Side-chain recognition between a minibinder and a DUF1367 family protein

The target was a DUF1367 family protein from Pseudomonadota.

Target sequence: MATAFLVKAHGSGYLMPDDESSIEVIEKIKAGSVVKAEITQPRNWKFHKKFFALVNVAFEAWDMPGVEYKGMQVNKNRDRFRKDLIILAGYGHPVVNLRGEVRYEAKSISFGSMDELEFEELYSRVVDVVLAKVLMHYSRSDLDEQVNRVLSFV

Starting binder sequence: SAEIEELLKELGRSFNRRFDSLAARAERRAASGGGDFGDDDDEDEDEMWRAFLAWWRRPKALLRLLRAQ

Predicted structure:
Amino acid sequence: MATAFLVKAHGSGYLMPDDESSIEVIEKIKAGSVVKAEITQPRNWKFHKKFFALVNVAFEAWDMPGVEYKGMQVNKNRDRFRKDLIILAGYGHPVVNLRGEVRYEAKSISFGSMDELEFEELYSRVVDVVLAKVLMHYSRSDLDEQVNRVLSFV
Amino acid sequence: SAEIEELLKELGRSFNRRFDSLAARAERRAASGGGDFGDDDDEDEDEMWRAFLAWWRRPKALLRLLRAQ
């Protein structure tokens, strides 16, 4: 039994292997042979794309004041910003390092860690955080419009 | 222009294929019981995030070119 991940080509009725492991599965099938396949669709990750769009819209518009620390200029960090939004939305947990220092780690947003309903709640809370702490001059409608503009190309 | 808009749509379709492939891999790992060491969820999430960033930067640059016309 082999599992292959297939993508349907845009505007066609064909399914093609999606990654190298799936290509290897297909290549092992003898030319001209008939196979039986069970085809399922994975969960809809559309909402994760929307969340990433939200984070990037907020990050690009974030007017962080210039900061220096120990003589080094501190710049905006997109990966940290994403995780900080998750933590501020209430989806963080404390961890301790070998020096005994406590910091918060963001909860994973993958479906292995967070179901679809929980993720929808997270998204709503992140919007509230963005409007309250990052883009305080934006309405929710303004933010939604910019996120949807980004997604219109996806 | 219409040519730039078609390019943006092609980039979106390419991104969607990459993102959906990474997401399917993440689901495969989750369905198999996940890794015993707990790092797989973070790696999958980071790969999907990086795929989004690679796409995000291209359409933003192209939209700037469109507005400059």

All structures and effects on binding described here were predicted by computation, and none was measured in a laboratory.

1. The first design made W49G and K60S in the starting binder, which served as the template. Binder Trp49 had lain against target Phe52, Val55, Asn56, Arg78 and Arg82 and hydrogen-bonded to Asp79, while binder Lys60 had formed a salt bridge with target Glu60. The result was a large predicted loss. The binder could no longer be placed reliably on the target. Removing the broad indole ring was the likeliest cause, although the two edits were not separated.

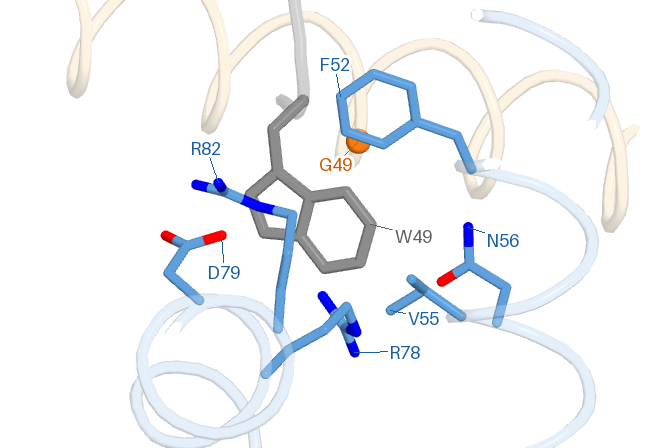
W49G beside target Phe52, Asn56, Arg78, Asp79 and Arg82, with the old side chain in gray, the new residue in orange and target residues in blue. Only one of the repeated predictions is pictured each time, with dashes for its possible hydrogen bonds; the text goes by what most predictions agree on, which may be fewer bonds.

2. W49F and F52V shrank two aromatic residues in the binder's second helix: Trp49 again, and Phe52, which had touched the target's Phe52 and Ala53. This design was expected to be a much weaker binder. No dependable bound arrangement emerged. Keeping a ring at position 49 was not enough in this pairing, which suggested a need for the indole, the neighboring phenyl ring, or both.

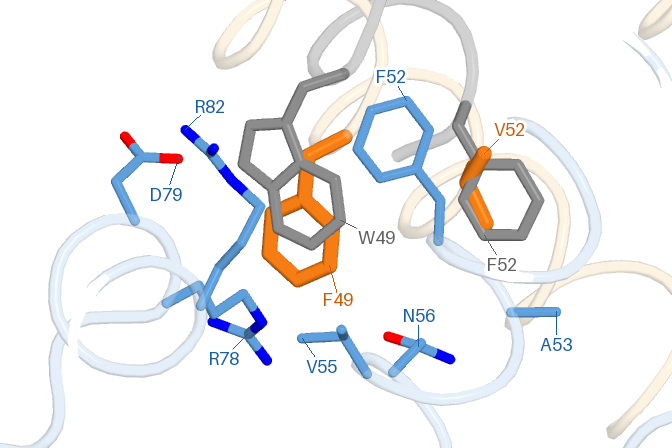
W49F and F52V near target Phe52, Ala53, Asn56, Asp79 and Arg82.

3. P59L replaced a proline in the second helix that had made no consistent contact with the target. The edit was predicted to be highly advantageous, and this design became the template. Binder Leu59 settled against target Phe153, and binder Trp56 gained a hydrogen bond to target Glu60. Leucine probably helped both by covering an aromatic surface and by restoring the backbone amide hydrogen that proline cannot offer a helix.

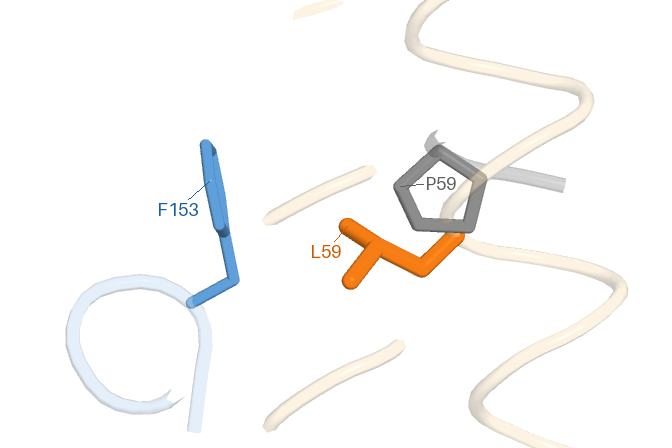
P59L beside target Phe153.

4. D46N and K60A removed two binder charges: Asp46 had paired with target Arg82, and Lys60 with target Glu60. Predicted affinity was about the same, and the template was kept. Binder Asn46 still reached target Arg82, now through a hydrogen bond, whereas Ala60 had no lasting partner and Trp56 lost its hydrogen bond to target Glu60. Neither salt bridge appeared essential, perhaps because pairing charges often barely repays the cost of taking them out of water.

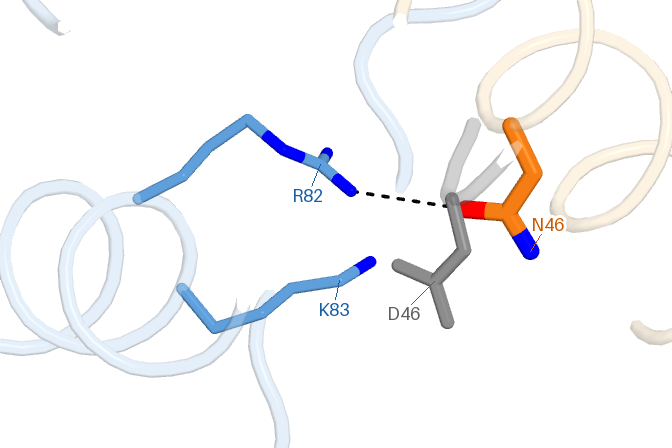
D46N beside target Arg82 and Lys83.

5. A23S was combined with E45R. Binder Ala23 had rested on target Trp45. Binder Glu45 had formed salt bridges with target Arg82 and Lys83 and hydrogen bonds with Ser108 and the backbone of Ile109. The pair was computed to be strongly unfavorable. Ser23 kept the tryptophan contact, but Arg45 only grazed target Phe52, Ile109 and Ser110. The binder shifted, and its Asp20 parted from target Trp45 and Lys49. A bulky guanidinium group may have fitted poorly beside that loop, though the serine could also have contributed.

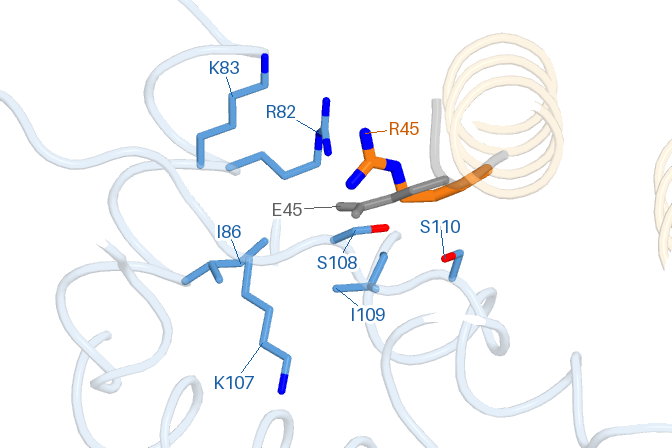
E45R among target Arg82, Lys83, Ser108, Ile109 and Ser110.

6. E27M and E45K altered the same Glu45 along with binder Glu27, which had paired with target Arg43 and lain against Trp45 and Phe111. The edits were predicted to be tolerated, with no clear gain, and were not carried forward. Met27 kept both aromatic contacts. Lys45 hydrogen-bonded to target His48 and the Ile109 backbone and ran along Ile109, Ser110 and Phe111, while binder Ala26 and Ala30 also reached target Phe111. These contacts may have offset the lost salt bridges, so charge reversal at position 45 seemed insufficient to explain design 5.

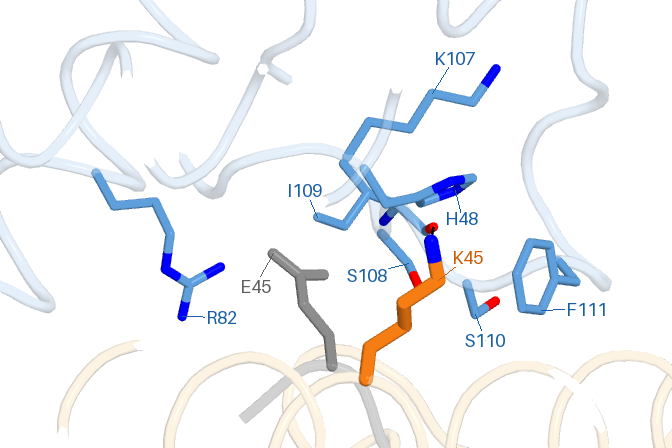
E45K among target His48, Arg82, Ile109, Ser110 and Phe111.

7. D20V and A23K changed two first-helix residues that had both touched target Trp45, with Asp20 also forming a salt bridge to target Lys49. Predicted affinity was far lower. Val20 made no persistent contact, and although Lys23 reached target Trp45 and Phe111, binder Glu27 lost its hold on target Arg43 and Trp45. The missing salt bridge, crowding by the long lysine, or both could have unsettled this helix.

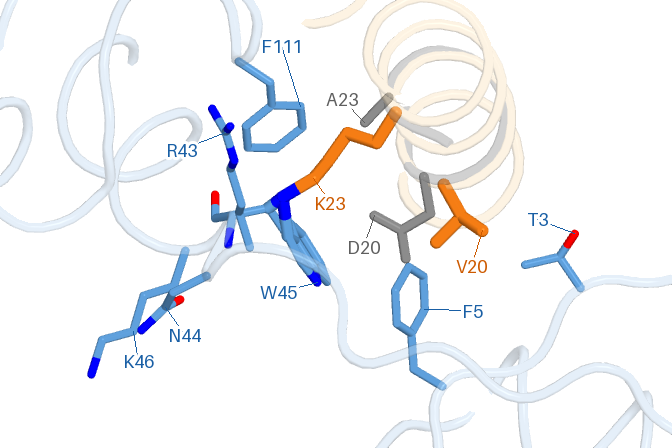
D20V and A23K near target Phe5, Arg43, Trp45 and Phe111, with the old binder laid onto the new pose.

8. L63M exchanged a leucine near the end of the second helix that had touched target Phe153. The edit was computed to be neutral, and the template stayed. Met63 met the same ring, suggesting that either nonpolar chain could cover it.

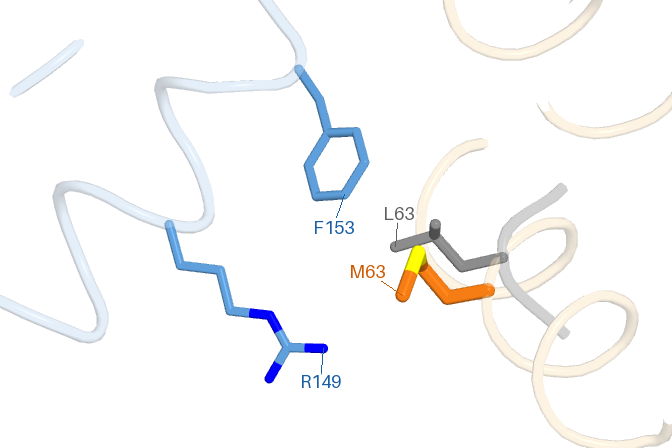
L63M beside target Arg149 and Phe153.

9. N16W and E27I made the first helix more hydrophobic. Binder Asn16 had hydrogen-bonded to target Lys49 and touched Val154, and binder Glu27 had paired with target Arg43. The design was expected to be a weaker binder. Trp16 contacted target Lys49, Leu151 and Val154, and Ile27 contacted target Pro42, Arg43, Trp45 and Phe111. However, binder Phe15 lost target Lys49 and Val154, and binder Phe19 lost target His48. The tryptophan may have displaced its neighbors, but the loss of two polar interactions could also have mattered.

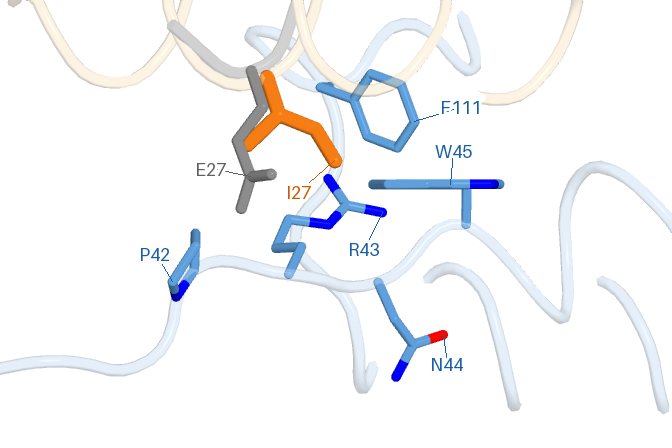
E27I near target Pro42, Arg43, Trp45 and Phe111, with the old binder laid onto the new pose.

10. W56Y replaced a binder tryptophan that had spanned target Asn56, Val57, Glu60 and Val150 and hydrogen-bonded to Glu60. Predicted affinity was essentially unchanged, and the edit was not adopted. Tyr56 lacked that hydrogen bond and the Val57 contact but still touched the other three residues. The smaller ring apparently covered enough of this surface.

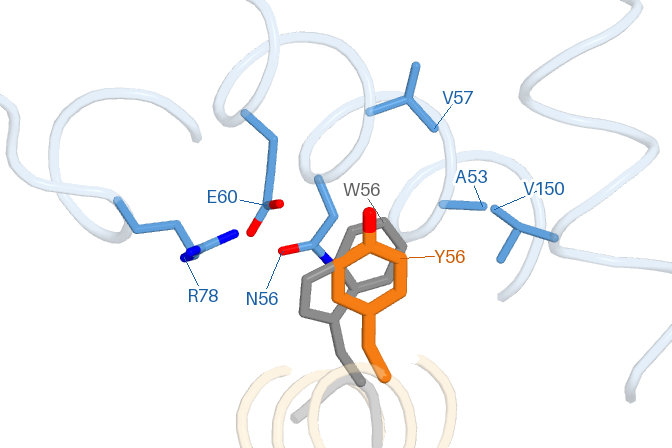
W56Y beside target Asn56, Val57, Glu60 and Val150.

11. E27P put proline in the first helix, where glutamate had engaged target Arg43, Trp45 and Phe111. It was predicted to be severely damaging. Pro27 merely brushed target Arg43, and binder Asp20 came away from target Trp45. Since design 6 had managed without the same salt bridge, lost aromatic packing and a distorted helix were the more plausible causes.

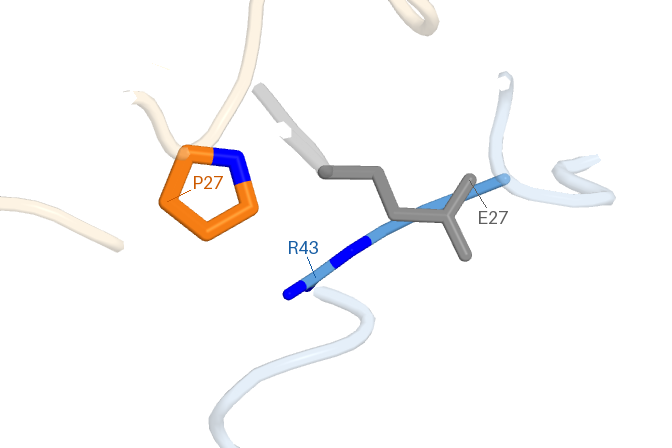
E27P beside target Arg43, with the old binder laid onto the new pose.

12. A24R came with W55F. Binder Ala24 had scarcely reached target Trp45, while binder Trp55 had covered target Val150, Phe153 and Val154. The outcome was a predicted gain, and both edits joined P59L in the template. Arg24 lay against target Phe5 and Trp45 and formed salt bridges with Asp18 and Asp19, while Phe55 retained target Phe153 and Val154. Binder Ala23 and Ala26 gained target Phe111, although Glu27 lost its salt bridge to target Arg43. Arginine seemed well matched to aromatic rings bordered by acids, but its contribution was not isolated from that of W55F.

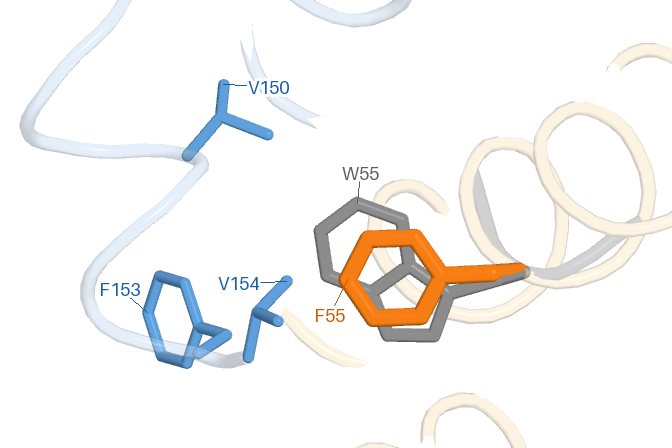
W55F beside target Val150, Phe153 and Val154, with the old binder laid onto the new pose.

13. A23H and L63P edited one site in each helix. In the new template, Ala23 had touched target Trp45 and Phe111, and Leu63 had touched target Phe153. The combination was computed to be very unfavorable. His23 kept both partners, but Pro63 made no stable contact, and binder Asp20 lost its salt bridge to target Lys49. Proline may have frayed the second helix, or histidine may have wedged the first out of position.

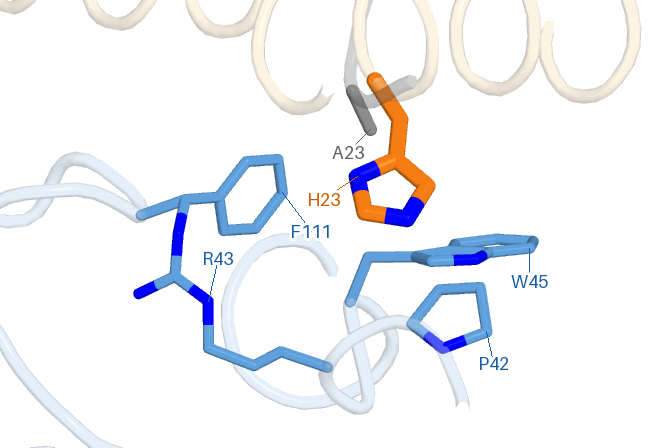
A23H near target Pro42, Arg43, Trp45 and Phe111.

14. K60D reversed the charge of a binder lysine that by now only skimmed target Glu60. It was predicted to be tolerated, without benefit, and the template was retained. Asp60 had no regular target contact, so it probably sat too far from the glutamate for repulsion to matter.

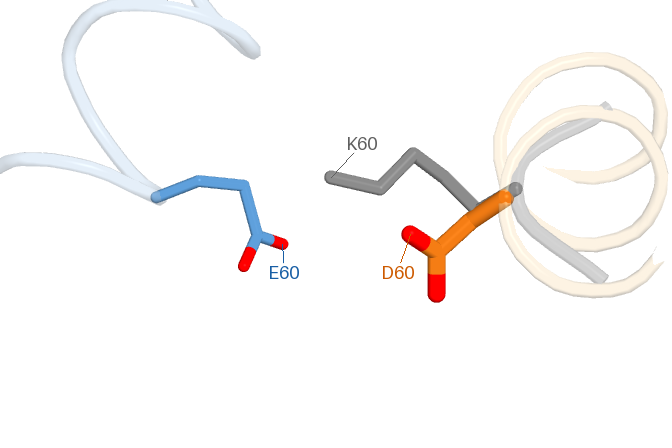
K60D near target Glu60.

15. E45A and M48D changed adjacent turns of the second helix. Glu45 had linked target Arg82, Lys83, Ser108 and Ile109, and Met48 had lain against target Phe52 and Phe111. A large predicted loss followed. The binder's placement became too uncertain to assign contacts. A carboxylate would probably have been costly beside two phenyl rings, and alanine could not have replaced the side-chain bonds made by either glutamate or lysine at position 45.

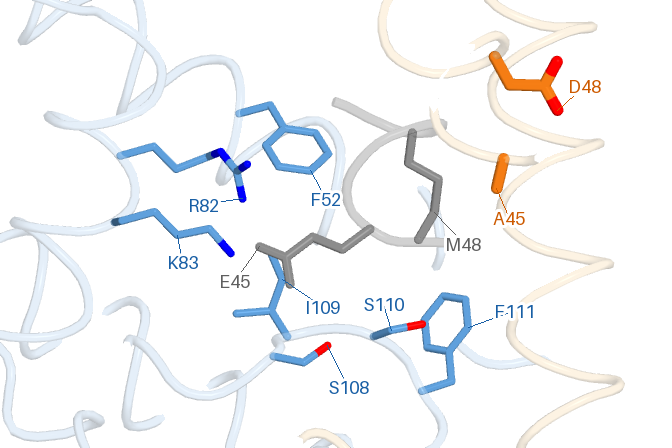
E45A and M48D near target Phe52, Arg82, Lys83, Ile109 and Phe111, with the variant laid onto the earlier design's pose.

16. F19N and M48V changed that same methionine together with binder Phe19, which had nestled against target His48, Lys49 and Phe52. The design was expected to be a far weaker binder, and it too had no reliable bound position. Both edits withdrew nonpolar surface from around target Phe52, which plausibly weakened the center of the interface, though their separate effects were unknown.

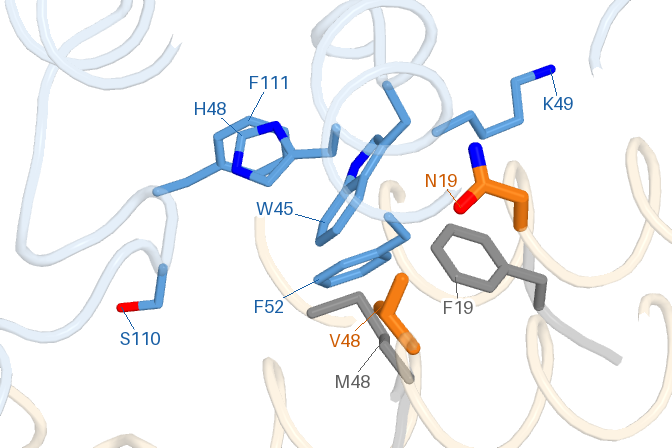
F19N and M48V near target His48, Lys49, Phe52 and Phe111.

17. F19Y added a hydroxyl to the binder ring that had met target His48, Lys49 and Phe52. Predicted affinity stayed about level, and the edit was not kept. Tyr19 held target Lys49 and Phe52 but not His48, and binder Met48 lost target Phe52. Preserving the aromatic ring appeared to be sufficient.

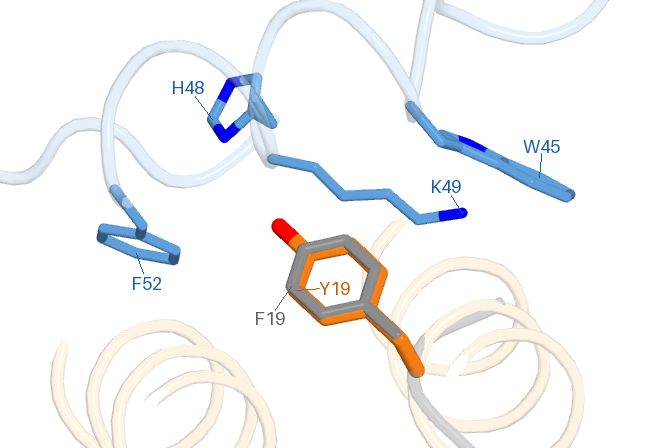
F19Y beside target Trp45, His48, Lys49 and Phe52.

The best design overall was design 12, carrying A24R, W55F and P59L. Its interface was modelled with confidence, and its predicted affinity was far higher than that of the starting binder.

Final binder sequence: SAEIEELLKELGRSFNRRFDSLARRAERRAASGGGDFGDDDDEDEDEMWRAFLAFWRRLKALLRLLRAQ

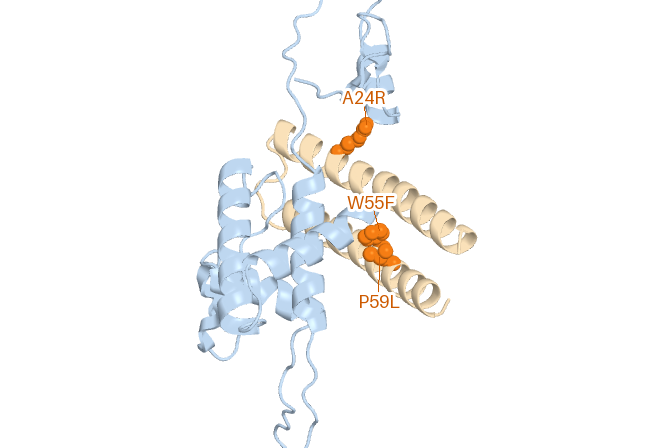
The final complex, with the target in pale blue, the binder in pale orange and the side chains introduced by A24R, W55F and P59L as orange spheres.

The predictions favored a binder that surrounded target Phe52 with large nonpolar side chains: Trp49, Phe52, Met48 and phenylalanine or tyrosine at position 19. The case against shrinking these came from paired edits, so it applied to the group more firmly than to any member. Target Phe153 called for a second hydrophobic cluster, in which binder Leu59 gave the only predicted gain traced to a single edit, phenylalanine served at 55, and leucine or methionine served at 63. Nearby, binder position 56 accepted tryptophan or tyrosine.

Among the binder's polar residues, the favored design had Arg24, introduced together with Phe55, facing target Asp18 and Asp19, and it kept Asp20 facing target Lys49. Position 45 seemed to suit glutamate or lysine bonded to the backbone of target Ile109, and position 27 a flexible chain reaching target Trp45 and Phe111. The binder's charges at 46 and 60 appeared dispensable. The predictions argued against proline at helical positions 27 and 59, and possibly 63, and against small or polar replacements in the central cluster. Alanine remained the safest choice at binder position 23, since every design that enlarged it showed a large predicted loss, though always alongside another edit.